# A nanobody against Lachnospiraceae MazG, substitution by substitution

The target was the NTP pyrophosphohydrolase MazG putative catalytic core domain-containing protein from Lachnospiraceae.

Target sequence: MDKKSQEFKNLIYDLANGSLDLEHFPVAESKYVENEYEEGKLCNRLYSEMRDAYDRICARLGKPDQEDRDVEIIIDSLLDIGKHFSMKMYDYGYFFASQN

Starting nanobody, numbered sequentially along the chain: EVQLLESGGGEVQPGGSLRLSCAASGDTLISRHMSWYRQAPGKQREWVSEIRLVDRTYYAESVKGRFTISRDNAKNTLYLQMSSLRAEDTAVYYCAKVKVGEQEGEVDHWGQGTLVTVKP

Predicted starting complex, target first:
Amino acid sequence: MDKKSQEFKNLIYDLANGSLDLEHFPVAESKYVENEYEEGKLCNRLYSEMRDAYDRICARLGKPDQEDRDVEIIIDSLLDIGKHFSMKMYDYGYFFASQN
Amino acid sequence: EVQLLESGGGEVQPGGSLRLSCAASGDTLISRHMSWYRQAPGKQREWVSEIRLVDRTYYAESVKGRFTISRDNAKNTLYLQMSSLRAEDTAVYYCAKVKVGEQEGEVDHWGQGTLVTVKP
């Protein structure tokens, strides 16, 4: 697969985010790309901390066990920003690694 | 860019169970507003269940107590566990990523659907 293609970048992104069902759709790249949301990894801990903080904010707003629209927008937007920069960083990494 | 793919549909006897799965390409499902919808033949597409930020879950009254939506953080996969299935549950089931904010309630991306048939 062309390593500069959007298809390949999506595959690597999906592997790193644990978005791929490897039991039914095995791919060789899974030997090199770890799921960063596995237990014990940083992203798993940060997700748990974010969840706990969201619950505390909702409680302080008088909305325990309810949603807050503005916090949803903040988190959803940050996920989109992170995805965008991840794809850009892949391209820059590929380009500069190819310089040699 | 984002693609959603459902699986796990099939035929089942009344009272049976099925588990539907939803995988995403090009996005994470963690912390996203995700929903299941269904469309029976000749009917409008209807909301079934949703999972919101930090895994809070909500259900249509018609499926409450029988269906469970969940998300596996380690696999980043959305599930719909369906139990005590009835003929009325026969439909094409769709996974959906839902917009937040001012466009709340609008679907950002639809899956292609998976057929569930509960035999009479």
């Amino acid at each position: 697969m062309d390593k500069k293609s959007q298809e390949f970048k999506n595959l690597i992104y999906d592997l790193a985010n644990g978005s791929l069902d490897l039991e039914h759709f095995p791919v060789a790249e899974s030997k090199y790309v770890e799921n960063e949301y596995e237990e014990g990894k940083l992203c798993n801990r940060l997700y748990s901390e974010m969840r706990d903080a969201y619950d505390r904010i909702c409680a302080r707003l008088g909305k325990p066990d309810q949603e807050d629209r503005d916090v949803e927008i903040i988190i959803d937007s940050l996920l989109d920003i992170g995805k965008h920069f991840s794809m850009k960083m892949y391209d820059y990494g590929y380009f500069f690694a190819s310089q040699n | 860019e984002v693609q959603l793919l459902e699986s796990g549909g099939g035929e089942v006897q009344p009272g049976g169970s099925l588990r539907l799965s939803c995988a995403a390409s090009g996005d994470t499902l963690i912390s996203r507003h995700m929903s299941w919808y269904r469309q029976a033949p000749g009917k409008q597409r209807e909301w079934v269940s949703e999972i919101r930020l930090v895994d809070r879950t909500y259900y249509a009254e018609s499926v409450k107590g029988r269906f469970t939506i969940s998300r596996d953080n380690a696999k980043n996969t959305l599930y719909l566990q369906m139990s005590s299935l009835r003929a009325e549950d026969t439909a094409v089931y769709y996974c959906a990523k839902v917009k937040v904010g001012e466009q709340e309630g609008e679907v950002d991306h639809w899956g292609q659907g998976t057929l569930v048939t509960v035999k009479p």

Every structure and binding outcome here came from prediction, and none was measured.

## CDR3 and CDR1 along the target's helices

The first variant carried Glu102Pro in the binder's CDR3, where the glutamate had no consistent partner on the target. According to the structural model, the substitution decreased binding, so the starting design remained the incumbent. The variant could not be placed reliably. No lost contact explained this, though proline may have restricted the loop's shape.

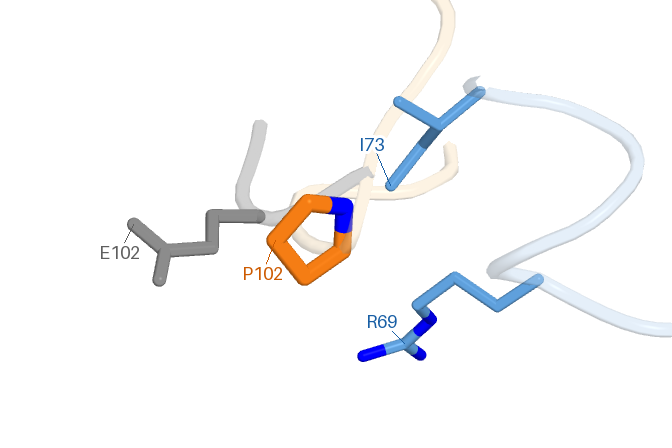
Glu102Pro overlaid on the incumbent's pose, with the old side chain gray, the new one orange, and target Arg69 and Ile73 blue. In every panel, a dashed line is a polar contact in that particular model; only those that persist from model to model count as bonds in the text.

Arg32Leu replaced a CDR1 arginine that formed salt bridges with target Asp76 and Asp80, hydrogen-bonded to the Asp76 backbone and lay against Leu79. Predicted binding, given this substitution, dropped. The new pose was uncertain, but leucine cannot pair with carboxylates, and I suspected that losing those pairs was the cost.

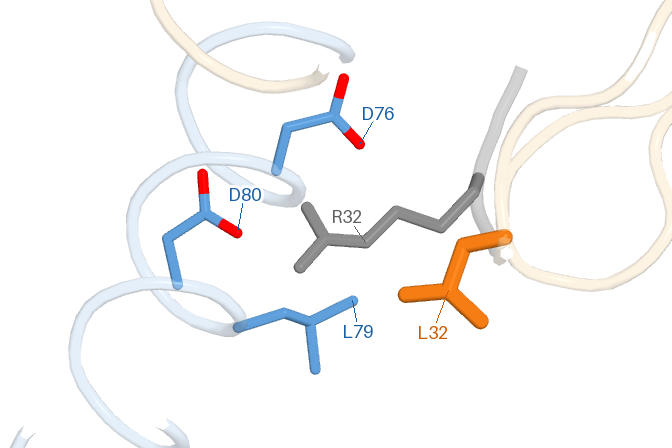
Arg32Leu with target Asp76, Leu79 and Asp80.

Asp27Gln neutralized a CDR1 aspartate that sat close to the like charge of target Asp80. After this change, the binder was predicted to bind more loosely. No dependable pose emerged, and the contacts offered no explanation, since relieving a repulsion should ordinarily help.

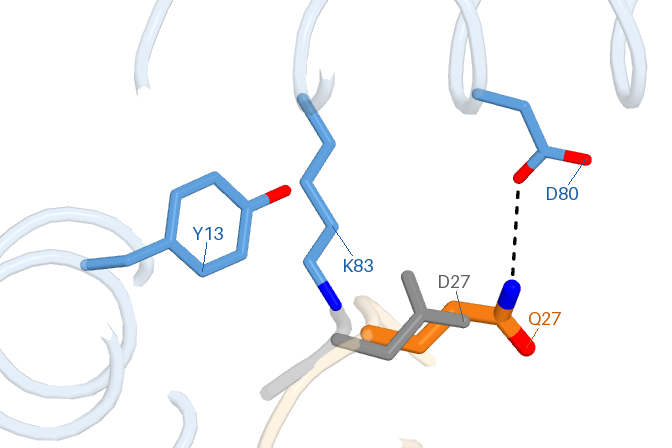
Asp27Gln with target Tyr13, Asp80 and Lys83.

Gly26Gln added a side chain where the binder's backbone hydrogen-bonded to target Asp14 and Lys83. Under this substitution, computed affinity went down. The model gave no clear placement; glycine's small size or conformational freedom may have been what let the backbone approach.

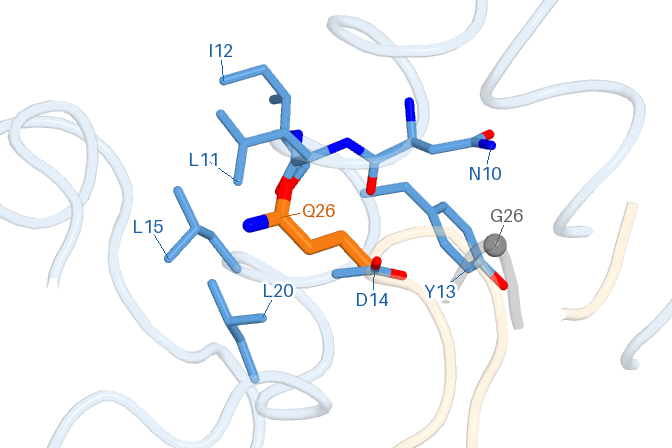
Gly26Gln overlaid on the incumbent's pose, near target residues including Asn10, Tyr13 and Asp14.

## The acidic patch at CDR2 and the flank of CDR1

Arg52Ile removed a CDR2 arginine that rested against target Glu67 and formed a salt bridge with Glu72. The consequence was that modelled binding worsened. The geometry was unresolved, but a hydrocarbon side chain seemed a poor substitute for a positive charge between two glutamates.

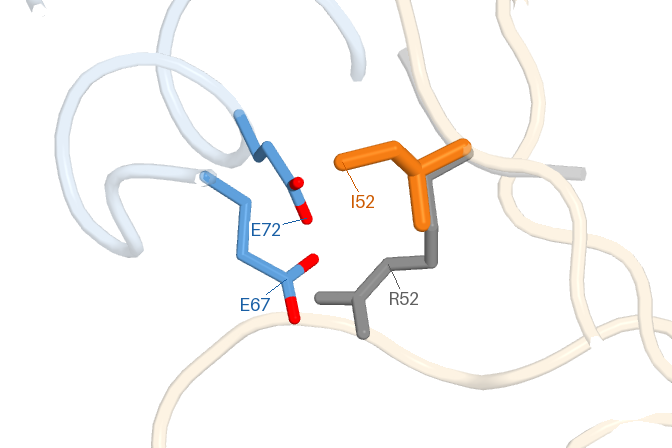
Arg52Ile with target Glu67 and Glu72.

Thr28Ala+Ile30Val trimmed two CDR1 residues: the threonine grazed target Tyr13 and Asn17, and the isoleucine lay against target Tyr37 and Tyr47. The predicted outcome was a loss of binding. Smaller side chains may have covered less surface, but there was no trustworthy pose, and I could not assign the loss to either substitution.

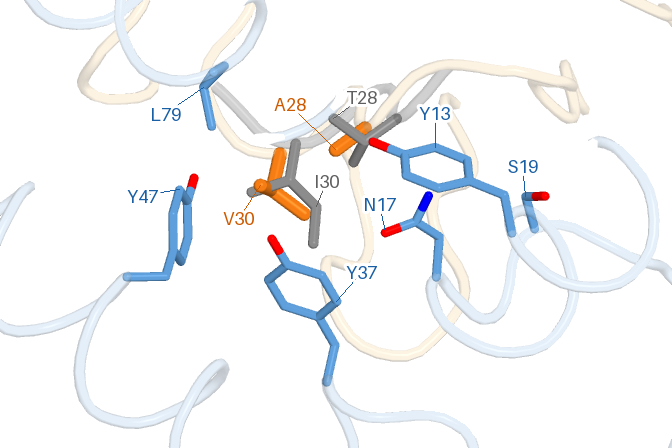
Thr28Ala+Ile30Val with target residues including Tyr13, Asn17, Tyr37 and Tyr47.

Asp27Phe put an aromatic ring in place of the binder's aspartate near target Asp80. In the model, this decreased binding and left the placement uncertain. Both a polar and a hydrophobic replacement had now lost ground, suggesting that the aspartate contributed something, perhaps to loop shape or through attraction to nearby target Lys83.

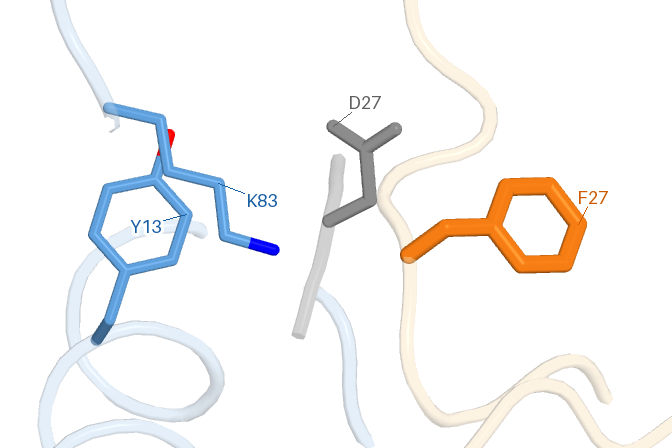
Asp27Phe with target Tyr13 and Lys83.

## Around target Arg69 and Glu72

Gly101Thr changed a CDR3 glycine that only brushed target Arg69 and Ile73. With this substitution, predicted binding rose, and the variant became the incumbent. The Thr101 backbone hydrogen-bonded to target Arg69. Elsewhere, binder Lys99 gained salt bridges to target Asp76 and Asp80, binder Arg56 settled against target Glu67, and binder Glu104 no longer sat close to the like charge of target Glu72. Because the new hydrogen bond used the backbone, I inferred that threonine worked mainly by reshaping or steadying the loop.

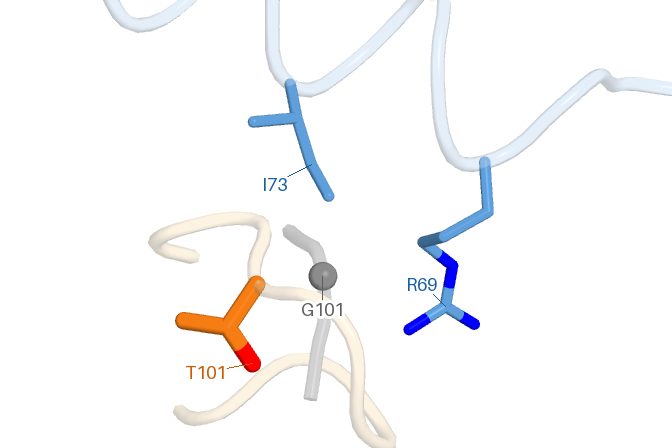
Gly101Thr with target Arg69 and Ile73.

On that background, Arg52Leu replaced the binder arginine that touched target Glu67 and paired with Glu72, while also lying near the positive Arg69. Afterward, the binder was expected to bind more loosely. Leucine kept the contact with target Glu67 but lost the salt bridge. Binder Ala74 gained a backbone hydrogen bond to target Asn35, while binder Arg56 lost one to the backbone of target Pro64. As with isoleucine, the missing charge was the likeliest cause.

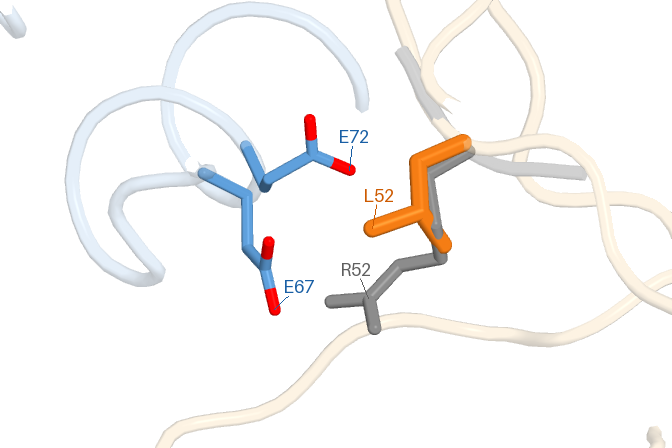
Arg52Leu with target Glu67 and Glu72.

## CDR1 and the target's aspartates

Gly26Thr+Arg32His altered both the binder glycine that bonded to target Asp14 and Lys83 and the arginine that bridged target Asp76 and Asp80. Under the pair, computed affinity went down sharply, and no reliable pose remained. Threonine may have hindered the backbone's approach, and histidine is shorter than arginine and mostly neutral, but their effects could not be separated.

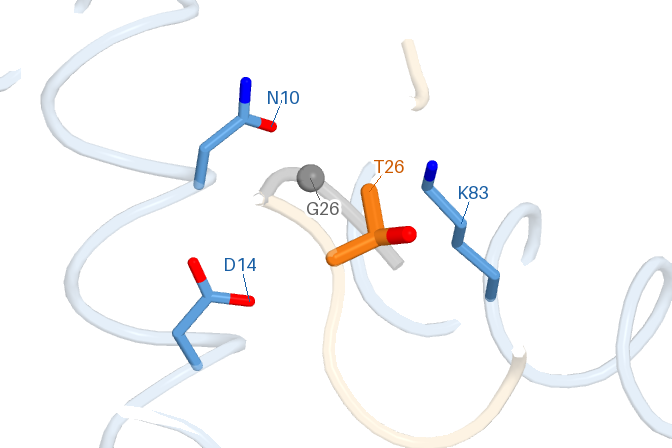
Gly26Thr overlaid on the incumbent's pose, with target Asn10, Asp14 and Lys83.

Arg32Glu reversed the binder's charge opposite target Asp76 and Asp80. Here modelled binding worsened greatly. The complex was too uncertain to read, but an acid facing two acids would probably be repelled. Every replacement at this position had given up a dependable positive charge, and each of those variants had fallen behind.

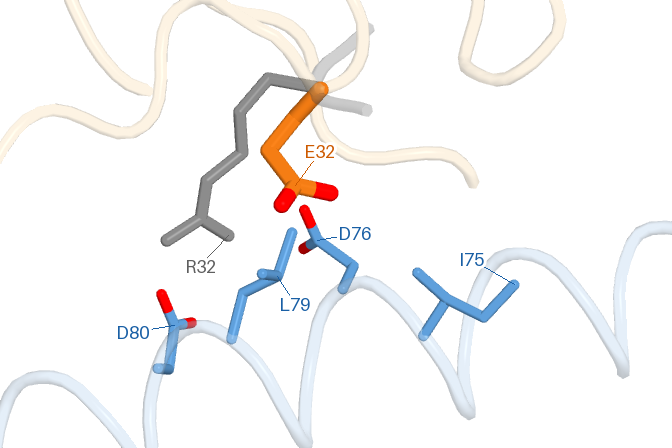
Arg32Glu overlaid on the incumbent's pose, with target Ile75, Asp76, Leu79 and Asp80.

## The surface around target Tyr47, Met50 and Tyr54

Ser31Met+Tyr58Lys changed a CDR1 serine that scarcely reached target Tyr47, Met50, Ile75 and Leu79, and a CDR2 tyrosine that touched and hydrogen-bonded to target Glu67. The computed outcome was a gain in binding, and both substitutions joined Thr101 in the incumbent. Met31 nestled against target Tyr47, Met50 and Leu79, and Lys58 formed a salt bridge with target Glu67, although binder Arg56 lost its hydrogen bond to the target Pro64 backbone. Better hydrophobic filling, the added charge pair, or both could have been responsible.

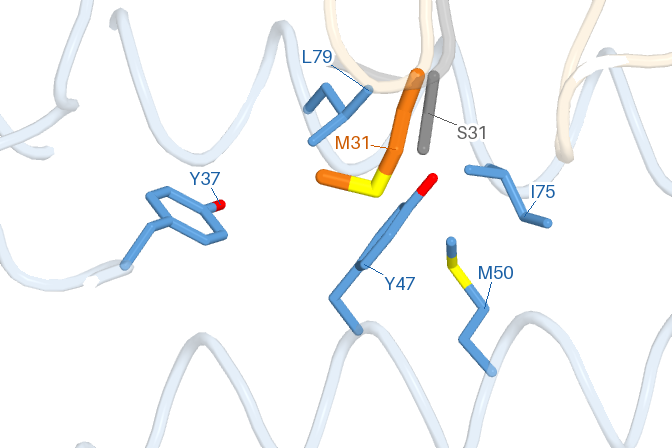
Ser31Met with target Tyr37, Tyr47, Met50, Ile75 and Leu79.

Val54Phe enlarged a CDR2 residue that leaned on target Arg51 and Tyr54. According to the model, it increased binding substantially, and it was carried forward. The ring kept both contacts and added target Tyr47 and Met50, spanning about two turns of helix. That broader nonpolar coverage probably drove the gain.

The neighbours shifted too. Binder Thr28 gained a hydrogen bond to target Ser19, and binder His33 met target Glu72. Binder Arg52 traded its packing on target Glu67 and its salt bridge with Glu72 for a salt bridge with Glu67, while binder Asp55 lost its pairing with target Arg51.

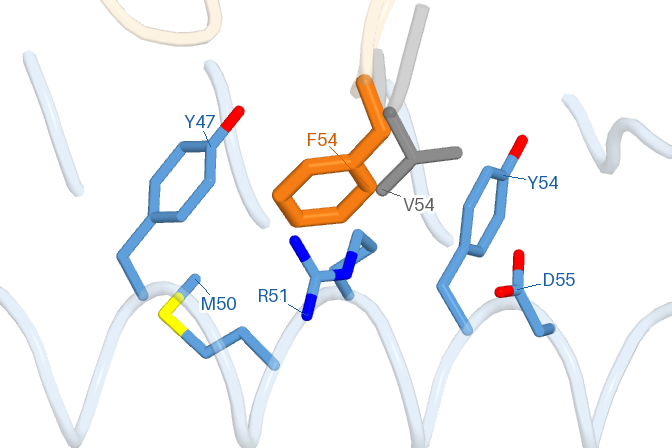
Val54Phe with target Tyr47, Met50, Arg51, Tyr54 and Asp55.

Leu53Thr+Phe54Lys replaced that ring along with the adjacent binder leucine, which contacted target Tyr54, Glu72 and Ile75. Given both changes, predicted binding dropped steeply. Thr53 hydrogen-bonded to target Glu72 but lost Ile75. Lys54 left target Tyr47, Met50 and Arg51, forming a salt bridge with target Asp55 and hydrogen bonds to the Pro64 and Gln66 backbones. Binder Asp27 and Arg52 gained salt bridges to target Lys83 and Glu72, respectively, while CDR1 lost contacts with target Asn17, Ser19 and Tyr37. The new polar interactions, which carry a cost in shedding water, apparently could not repay the lost hydrophobic packing.

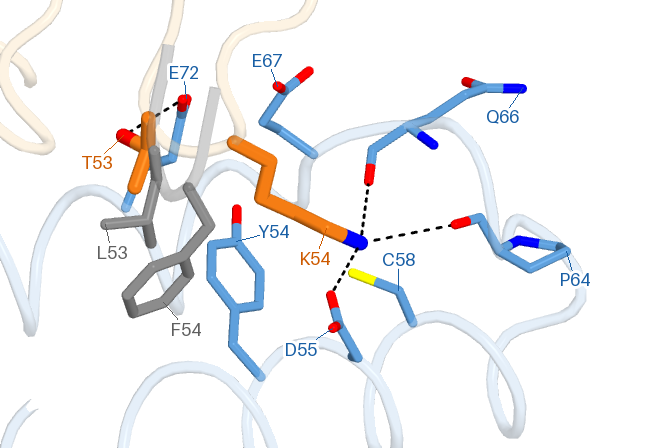
Leu53Thr+Phe54Lys with target residues including Tyr54, Asp55, Pro64, Gln66 and Glu72.

## CDR1 beside target Tyr37 and Leu79

Ile30Trp put a larger side chain where the binder's isoleucine touched target Tyr37 and Tyr47. After the substitution, the binder was predicted to hold more loosely. Tryptophan retained only Tyr37, and hydrogen bonds from binder Thr28 to target Ser19 and from binder Arg56 to the target Gln66 backbone disappeared. The indole may have been too bulky to sit against both tyrosines.

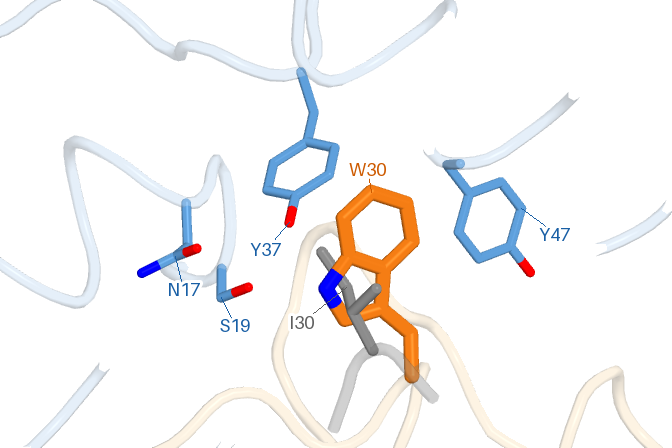
Ile30Trp with target Asn17, Ser19, Tyr37 and Tyr47.

Met31Ile exchanged the binder methionine, by then touching target Tyr47, Met50, Ile75 and Leu79, for a branched residue. Under this change, modelled affinity went down markedly. Isoleucine kept Tyr47 and Leu79 but missed Met50 and Ile75, and the backbone hydrogen bond between binder Ala74 and target Leu20 was lost. The site seemed to need methionine's reach and flexibility as well as its hydrophobicity.

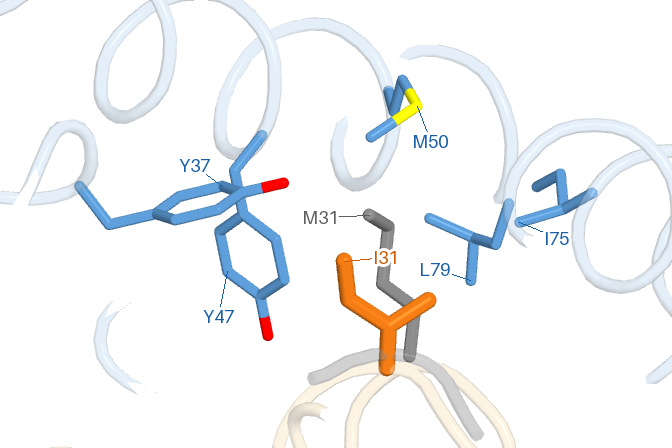
Met31Ile with target Tyr37, Tyr47, Met50, Ile75 and Leu79.

## The interface as a whole

The best design carried Ser31Met+Val54Phe+Tyr58Lys+Gly101Thr. It had a confidently modelled interface and was predicted to bind far better than the start.

Final sequence: EVQLLESGGGEVQPGGSLRLSCAASGDTLIMRHMSWYRQAPGKQREWVSEIRLFDRTKYAESVKGRFTISRDNAKNTLYLQMSSLRAEDTAVYYCAKVKVTEQEGEVDHWGQGTLVTVKP

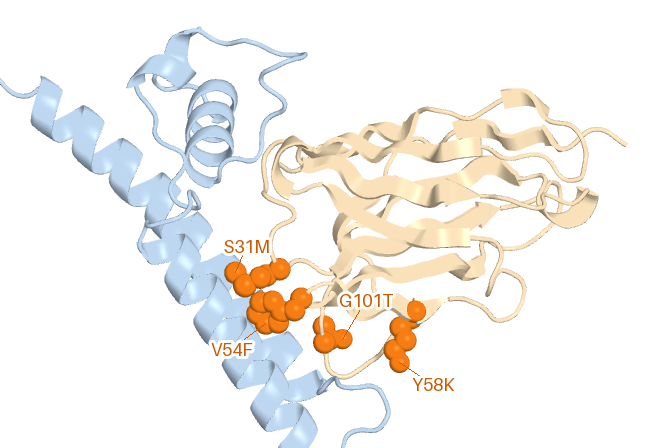
The final complex, with the target pale blue, the binder pale orange and the side chains that differ from the start as orange spheres.

The predictions favored a hydrophobic centre laid over the target's helical Tyr47, Met50, Tyr54, Ile75 and Leu79. On the binder, that meant a long, flexible methionine at 31 and an aromatic ring at 54, flanked by the medium-sized aliphatic Ile30 and Leu53.

Around that centre they favored positive side chains facing the target's acids: binder Arg32 opposite Asp76 and Asp80, and binder Arg52, Arg56 and Lys58 opposite the patch formed by Asp55, Asp65 and Glu67. At the binder's edges they preferred glycine at 26 and threonine at 101, both bonding through the backbone, and aspartate at 27 despite its acidic neighbour on the target.

The changes they argued against were removing the charge at binder positions 32 or 52, adding a side chain at 26, placing proline at 102, oversizing 30, using a shorter, branched residue at 31, and making 53 and 54 polar together, even when that brought new hydrogen bonds and salt bridges.